Designing a minibinder against a DUF4362 domain-containing protein

The target is a DUF4362 domain-containing protein from Bacillales.

Target sequence: MKKYYVAILICIFFISGCQQNQVTPKITYVSGSVQEDYQPSPEDIVNKHGDITNLETFQIFKDNIDHGESDEIRIVTYTEEGDPMIHELLYDGKLIHSTEDTTRDHFGSGSINSISCESLEAEDKAERTDYYLSGCTNQSNGPLVLVIWK

Starting binder sequence: PSEAERLEAYLEEQMREYPGHRDAVQAFLDLFREHGGDVEAAMDDLPPEKVLFVDLILRDFANQ

All structures and outcomes described here were predicted by computation, and none was measured in an assay.

Mutant 1 put phenylalanine in place of the binder's Ala24 and arginine in place of its Glu49. The modelled interface deteriorated, and the binder could not be placed reliably. Ala24, in helix 2, had grazed target Glu80, while Glu49, in helix 4, had rested on target His49 and Trp149. Either the added bulk or the reversed charge could have been responsible.

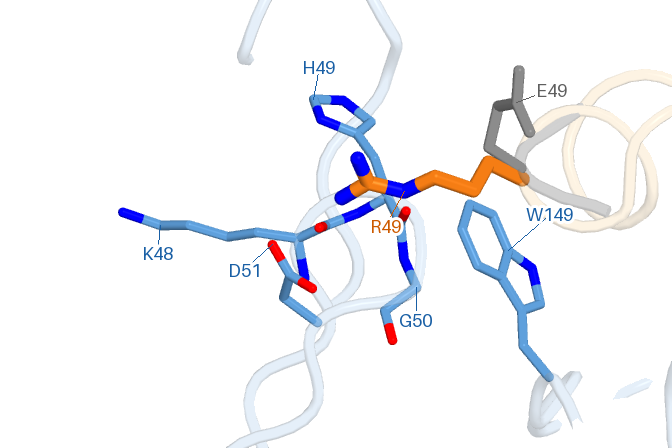
Arginine in place of Glu49 near target His49 and Trp149, with the old side chain gray, the new one orange and target residues blue. The close-ups each come from a single predicted structure, whose polar contacts are dashed; some don't hold up in repeat predictions, and the text doesn't count them.

Mutant 2 had tyrosine in place of Gly20, in helix 2. Here the modelled interface deteriorated, leaving no dependable pose. The glycine had lain just within reach of target Glu81 and Phe107. A large ring may not have fitted there, or the backbone may have needed glycine's flexibility.

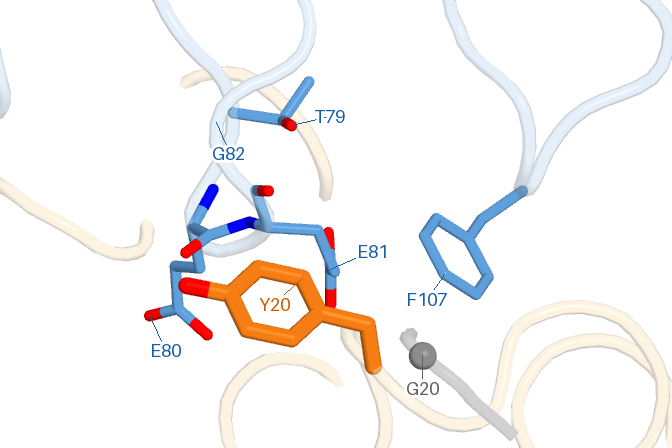
Tyrosine in place of Gly20, with target Glu80, Glu81 and Phe107.

Mutant 3 combined leucine in place of Val51 with isoleucine in place of Leu52, both in helix 4. The modelled interface improved, and this became the current lead. Leu51 kept valine's partners, target Arg128 and Val147. Where Leu52 had lain along target residues Leu144 to Val147, Ile52 met Thr77 and Leu144. Binder Leu46 and Pro48 lost contacts with Arg128. The reshaped hydrophobic pair probably fitted the target's strands better, though neither substitution could be credited alone.

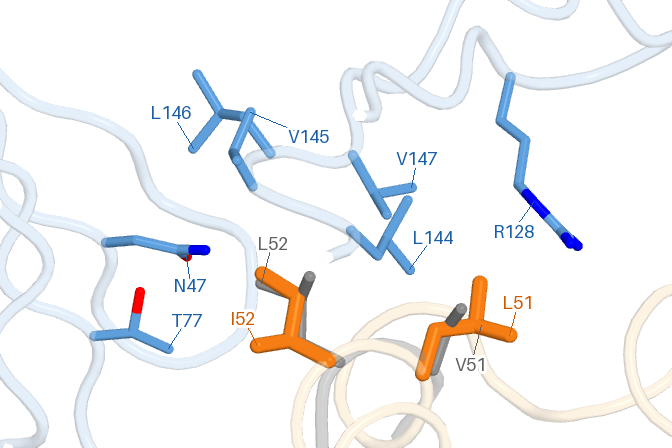
Leucine in place of Val51 and isoleucine in place of Leu52, with target Thr77, Arg128 and Leu144 to Val147.

Mutant 4 introduced tyrosine in place of His21, in helix 2, and the modelled interface deteriorated. The histidine had rested on target Phe107 and hydrogen-bonded to its backbone and to target Asp105. Tyrosine lay against target Thr79 instead, and the binder shifted: its Phe53 settled on target Thr77, Tyr78 and Thr79, while its Ile52 left Thr77. The new packing apparently did not repay the lost hydrogen bonds.

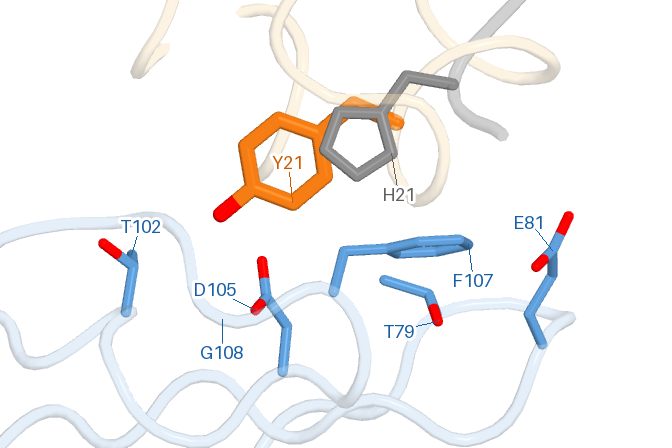
Tyrosine in place of His21, with target Thr79, Asp105 and Phe107.

Mutant 5 carried asparagine in place of Asp44, in helix 3, and isoleucine in place of Leu46, in the following loop. A large deterioration of the modelled interface resulted. Asp44 had formed a salt bridge with target Lys125 and a backbone hydrogen bond to target Arg128; Asn44 only hydrogen-bonded to Lys125. The backbone of Ile46 took up a bond to Arg128, but binder Tyr18 left target Ser109. Losing the salt bridge was a plausible cause, though it was not tested separately.

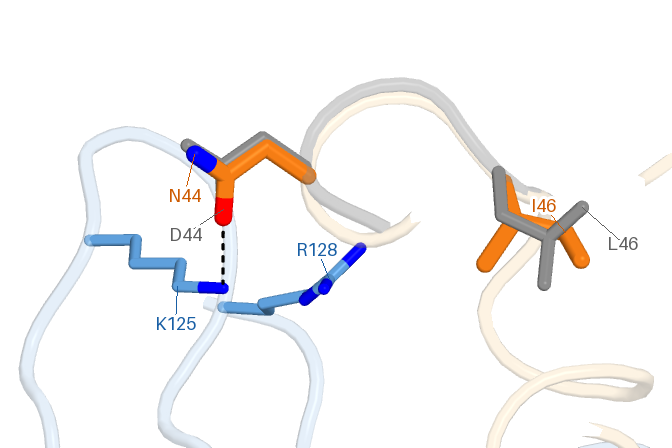
Asparagine in place of Asp44 and isoleucine in place of Leu46, with target Lys125 and Arg128.

Mutant 6, with asparagine in place of Arg59 in helix 4, made the modelled interface deteriorate sharply, and no trustworthy pose emerged. The arginine had paired with target Glu100 and leaned on target Pro143. A short, neutral side chain could not form that salt bridge and presumably lacked the reach for the packing.

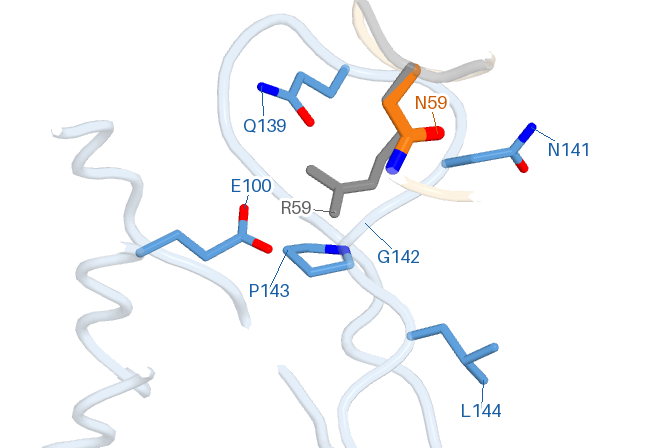
Asparagine in place of Arg59, with target Glu100 and Pro143.

Mutant 7 set glutamine in place of Leu46. The modelled interface deteriorated greatly, and the binder's position became uncertain. Leu46 had only brushed target Arg128, so direct contacts did not explain the result. Its side chain may have helped to shape the loop between helices 3 and 4.

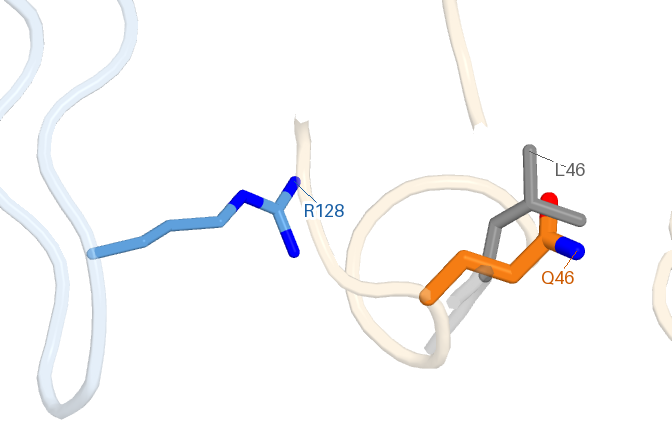
Glutamine in place of Leu46, with target Arg128.

Mutant 8 had glutamate in place of Leu51, which brought a severe deterioration of the modelled interface and no reliable placement. Leucine had packed against target Arg128 and Val147. Although glutamate can pair with arginine, this site seemed to need a nonpolar surface, and burying a charge beside valine is usually costly.

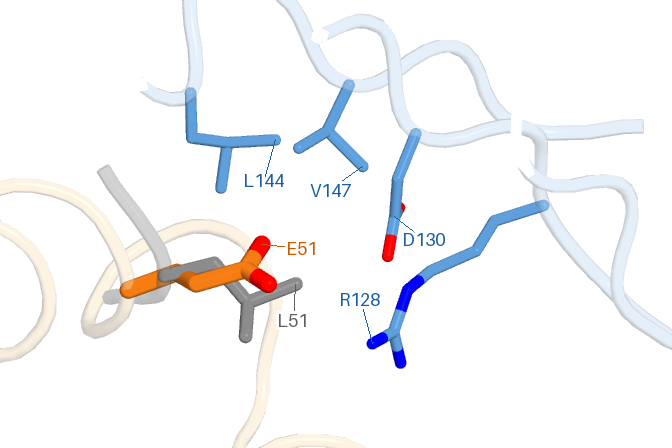
Glutamate in place of Leu51, with target Arg128, Asp130, Leu144 and Val147.

Mutant 9 put tyrosine in place of Phe53, in helix 4. With it the modelled interface improved, giving a new current lead that also retained Leu51 and Ile52. Phenylalanine had packed against target Met85, whereas tyrosine only skimmed Met85 and Asp105. Binder His21 gained packing with target Thr79 and Asp105 but lost its bond to the Phe107 backbone, and binder Asp23 moved away from the like charge of target Glu80. The benefit may therefore have been indirect.

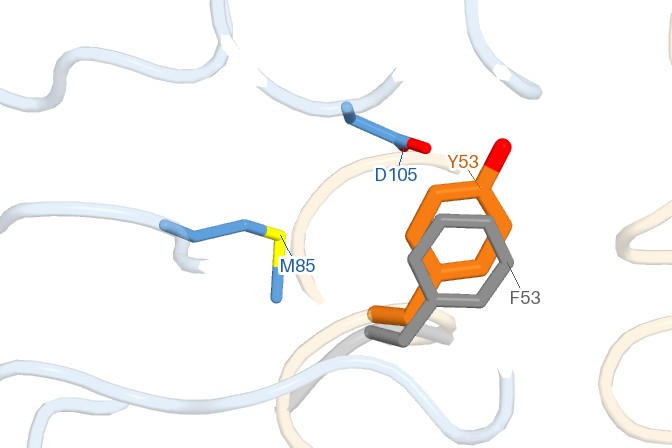
Tyrosine in place of Phe53, with target Met85 and Asp105.

Mutant 10 joined lysine in place of Ile52 to arginine in place of Asp55. The modelled interface deteriorated drastically, with no credible pose. Ile52 had covered target Thr77, Leu144 and Val145, and Asp55 had touched Leu144 and hydrogen-bonded to its backbone. Long, positive side chains probably suited this largely nonpolar patch poorly, but their separate effects remained unknown.

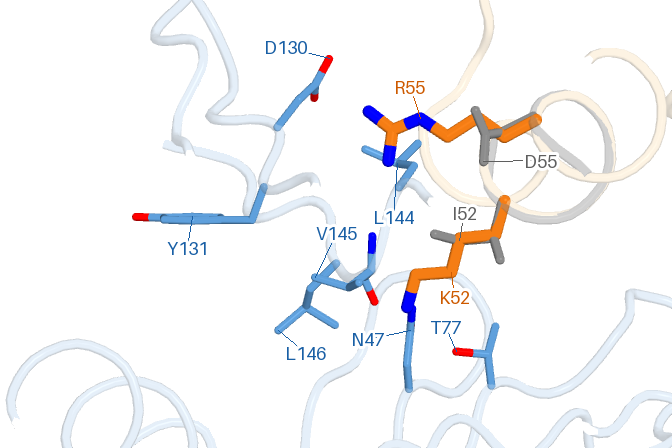
Lysine in place of Ile52 and arginine in place of Asp55, with target Thr77, Leu144 and Val145.

Mutant 11 used glutamate in place of Asp44, and the modelled interface deteriorated markedly. The salt bridge to target Lys125 survived, but the longer side chain approached the negative target Glu123. Binder residues 43 and 44 both lost backbone hydrogen bonds to target Arg128. Charge alone was evidently not enough, and aspartate's shorter reach seemed to matter.

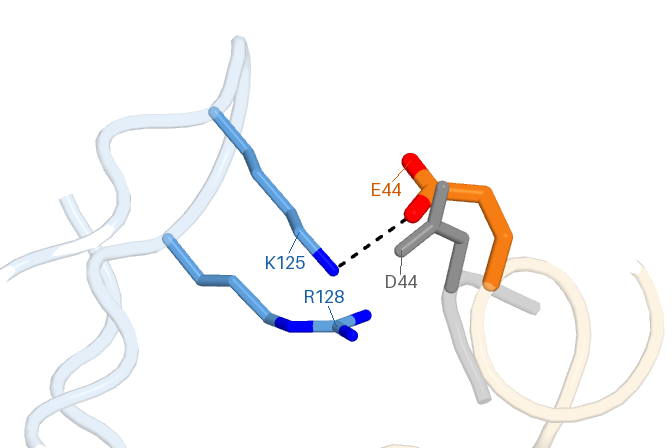
Glutamate in place of Asp44, with target Lys125 and Arg128.

Mutant 12 had glutamine in place of Glu49 and alanine in place of Tyr53. The deterioration of the modelled interface was large. Gln49 still rested on target His49 and no longer set a negative charge near target Glu80. Ala53, however, made no lasting contact where tyrosine had reached target Met85 and Asp105, and binder Ile52 lost target Val145. Removing the ring was the likelier cause, though the pairing left this open.

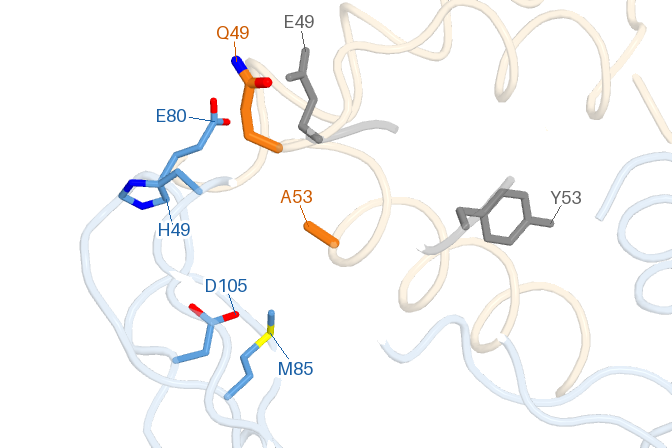
Glutamine in place of Glu49 and alanine in place of Tyr53, with target His49, Glu80, Met85 and Asp105.

Mutant 13 tested glutamate in place of Leu46; the modelled interface deteriorated. In the current lead, the backbone of Leu46 hydrogen-bonded to target Arg128, and Glu46 kept that bond. Elsewhere, binder Asp23 drew near target Glu80, while binder Glu40 and Glu49 moved clear of like charges. These mixed changes offered no clear explanation, though leucine may again have been supporting the loop.

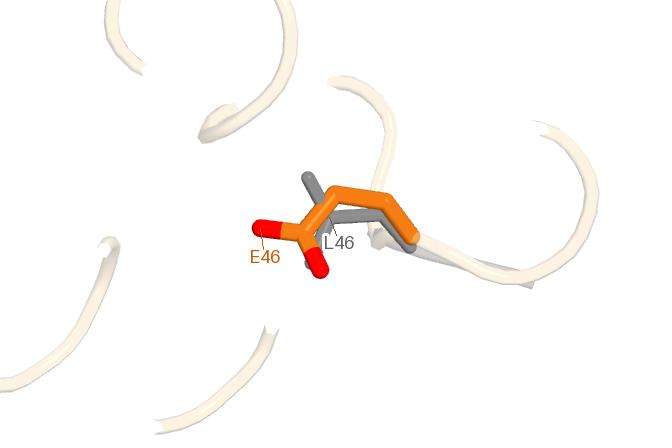
Glutamate in place of Leu46, with no target residue close enough to be drawn.

Mutant 14 placed glutamine in place of Tyr18, in the loop before helix 2. The modelled interface deteriorated substantially. Tyrosine had spread across target Phe107, Gly108 and Ser109, and glutamine no longer reached Ser109. A new hydrogen bond from binder His21 to target Glu81 did not compensate, which suggested that the broad aromatic face was valuable against this target loop.

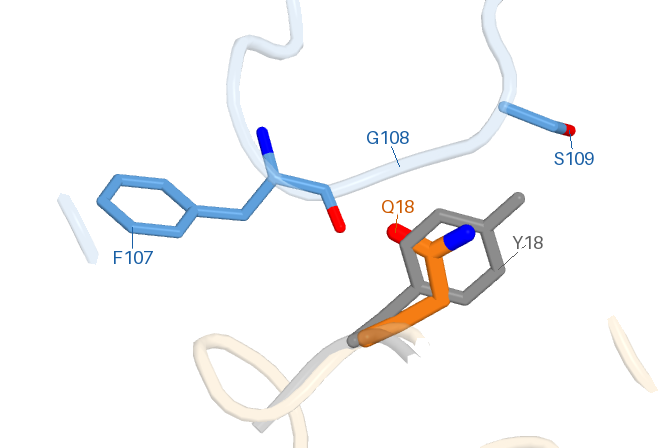
Glutamine in place of Tyr18, with target Phe107, Gly108 and Ser109.

Mutant 15 had glutamate in place of Tyr53, and a steep deterioration of the modelled interface followed. Instead of touching target Met85 and Asp105, the side chain brought a negative charge close to target Glu80. The binder shifted, its Asp23 also approached Glu80, and its His21 lost packing with target Thr79 and Asp105. Repulsion and the missing ring probably both contributed.

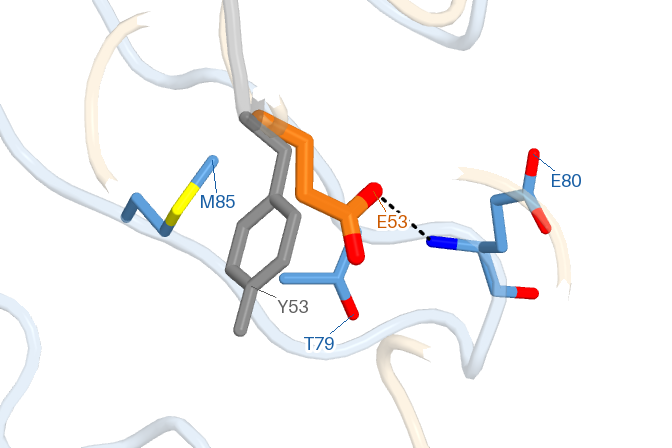
Glutamate in place of Tyr53, with target Thr79, Glu80 and Met85.

Mutant 16 combined asparagine in place of Tyr18 with threonine in place of Arg59. The modelled interface deteriorated heavily. Asn18 traded packing on target Phe107, Gly108 and Ser109 for hydrogen bonds to Ser109. Thr59 lost the salt bridge to target Glu100 and made only glancing contacts around Pro143. The binder shifted, bringing its Val39 and Met43 against target Tyr4. Both positions had already fared badly with smaller polar residues, so either substitution could have sufficed.

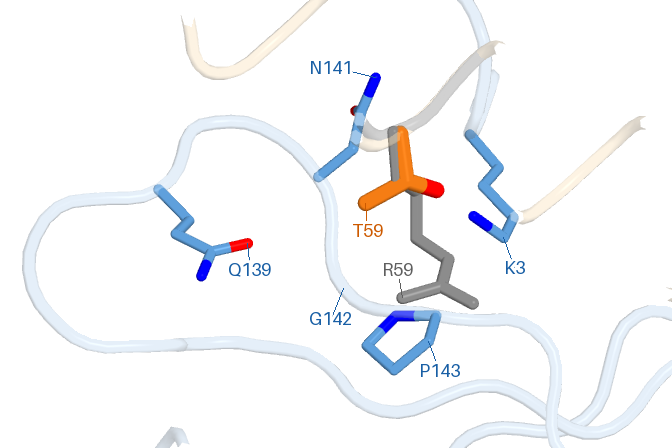
Threonine in place of Arg59, with target Lys3, Gln139, Asn141, Gly142 and Pro143.

Mutant 17 paired glutamate in place of Leu46 with isoleucine in place of Leu51. This time the modelled interface deteriorated severely, and no pose was dependable. Leu46 had bonded to target Arg128 through its backbone, and Leu51 had packed against Arg128 and Val147. Glu46 alone had done less harm, so Ile51 apparently added to the damage, perhaps because its branch lay too near the backbone.

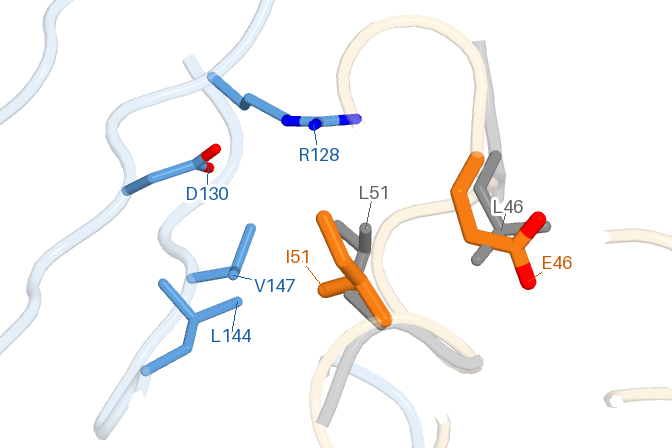
Isoleucine in place of Leu51 and glutamate in place of Leu46, with target Arg128, Leu144 and Val147.

Mutant 18 put methionine in place of Ala24, whereupon the modelled interface deteriorated greatly. Alanine had just reached target Glu80, but methionine found no stable partner. Binder Tyr53 packed more closely on target Met85, yet binder His21 lost packing with target Thr79 and Asp105, and binder Ile52 lost target Val145. Extra bulk, also present in mutant 1, may have disturbed the seating of helix 2.

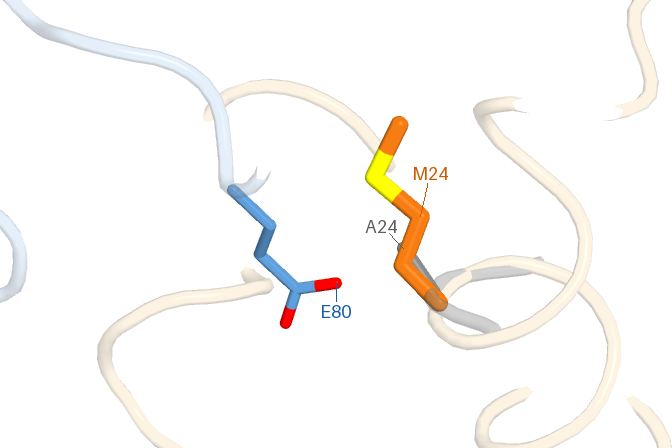
Methionine in place of Ala24, with target Glu80.

Mutant 19 returned to tyrosine in place of His21. The modelled interface improved, making this the current lead. Histidine had touched target Thr79, Asp105 and Phe107 and hydrogen-bonded to Asp105. Tyrosine instead lay on target Gly108 and Ser109 and bonded to the Ser109 backbone. Binder Gly20 gained a backbone-to-backbone hydrogen bond with Phe107, although binder Tyr18 left that residue. This design differed from mutant 4 only in having Tyr53 rather than Phe53, so the value of Tyr21 depended on position 53.

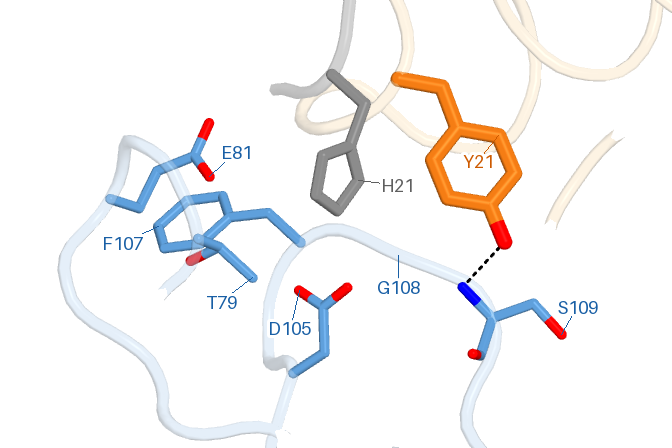
Tyrosine in place of His21, with target Asp105, Phe107, Gly108 and Ser109.

Mutant 19 was the best design overall, carrying Tyr21, Leu51, Ile52 and Tyr53. Its modelled interface was greatly improved over the start and was predicted with confidence.

Final binder sequence: PSEAERLEAYLEEQMREYPGYRDAVQAFLDLFREHGGDVEAAMDDLPPEKLIYVDLILRDFANQ

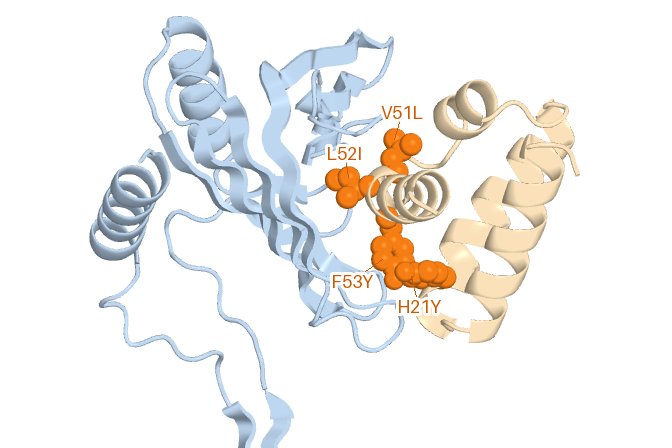
The final complex, with the target pale blue, the binder pale orange and side chains that differ from the start as orange spheres.

For this target, the predictions favored a hydrophobic center on binder helix 4, with Leu51 against target Arg128 and Val147, and Ile52 against target Thr77, Leu144 and Leu146. Beside it they favored tyrosine at binder position 53, which in the final model packed on target Thr79, Met85 and Asp105 and hydrogen-bonded to Asp105. The target loop from Phe107 to Ser109 was best served by binder Tyr18, Gly20 and, once Tyr53 was present, Tyr21.

Around that center, the predictions favored a short acid at binder position 44 for target Lys125 and a long base at 59 for target Glu100. Binder Asp55 bonded to the backbone of target Leu144 and binder Lys50 paired with target Glu80, though neither was tested alone. The changes to avoid, according to the models, were added bulk at binder positions 20 and 24, charge in the hydrophobic center, an acid at 53, smaller polar residues at 18 and 59, and replacement of Leu46, which seemed to matter despite scarcely touching the target with its side chain.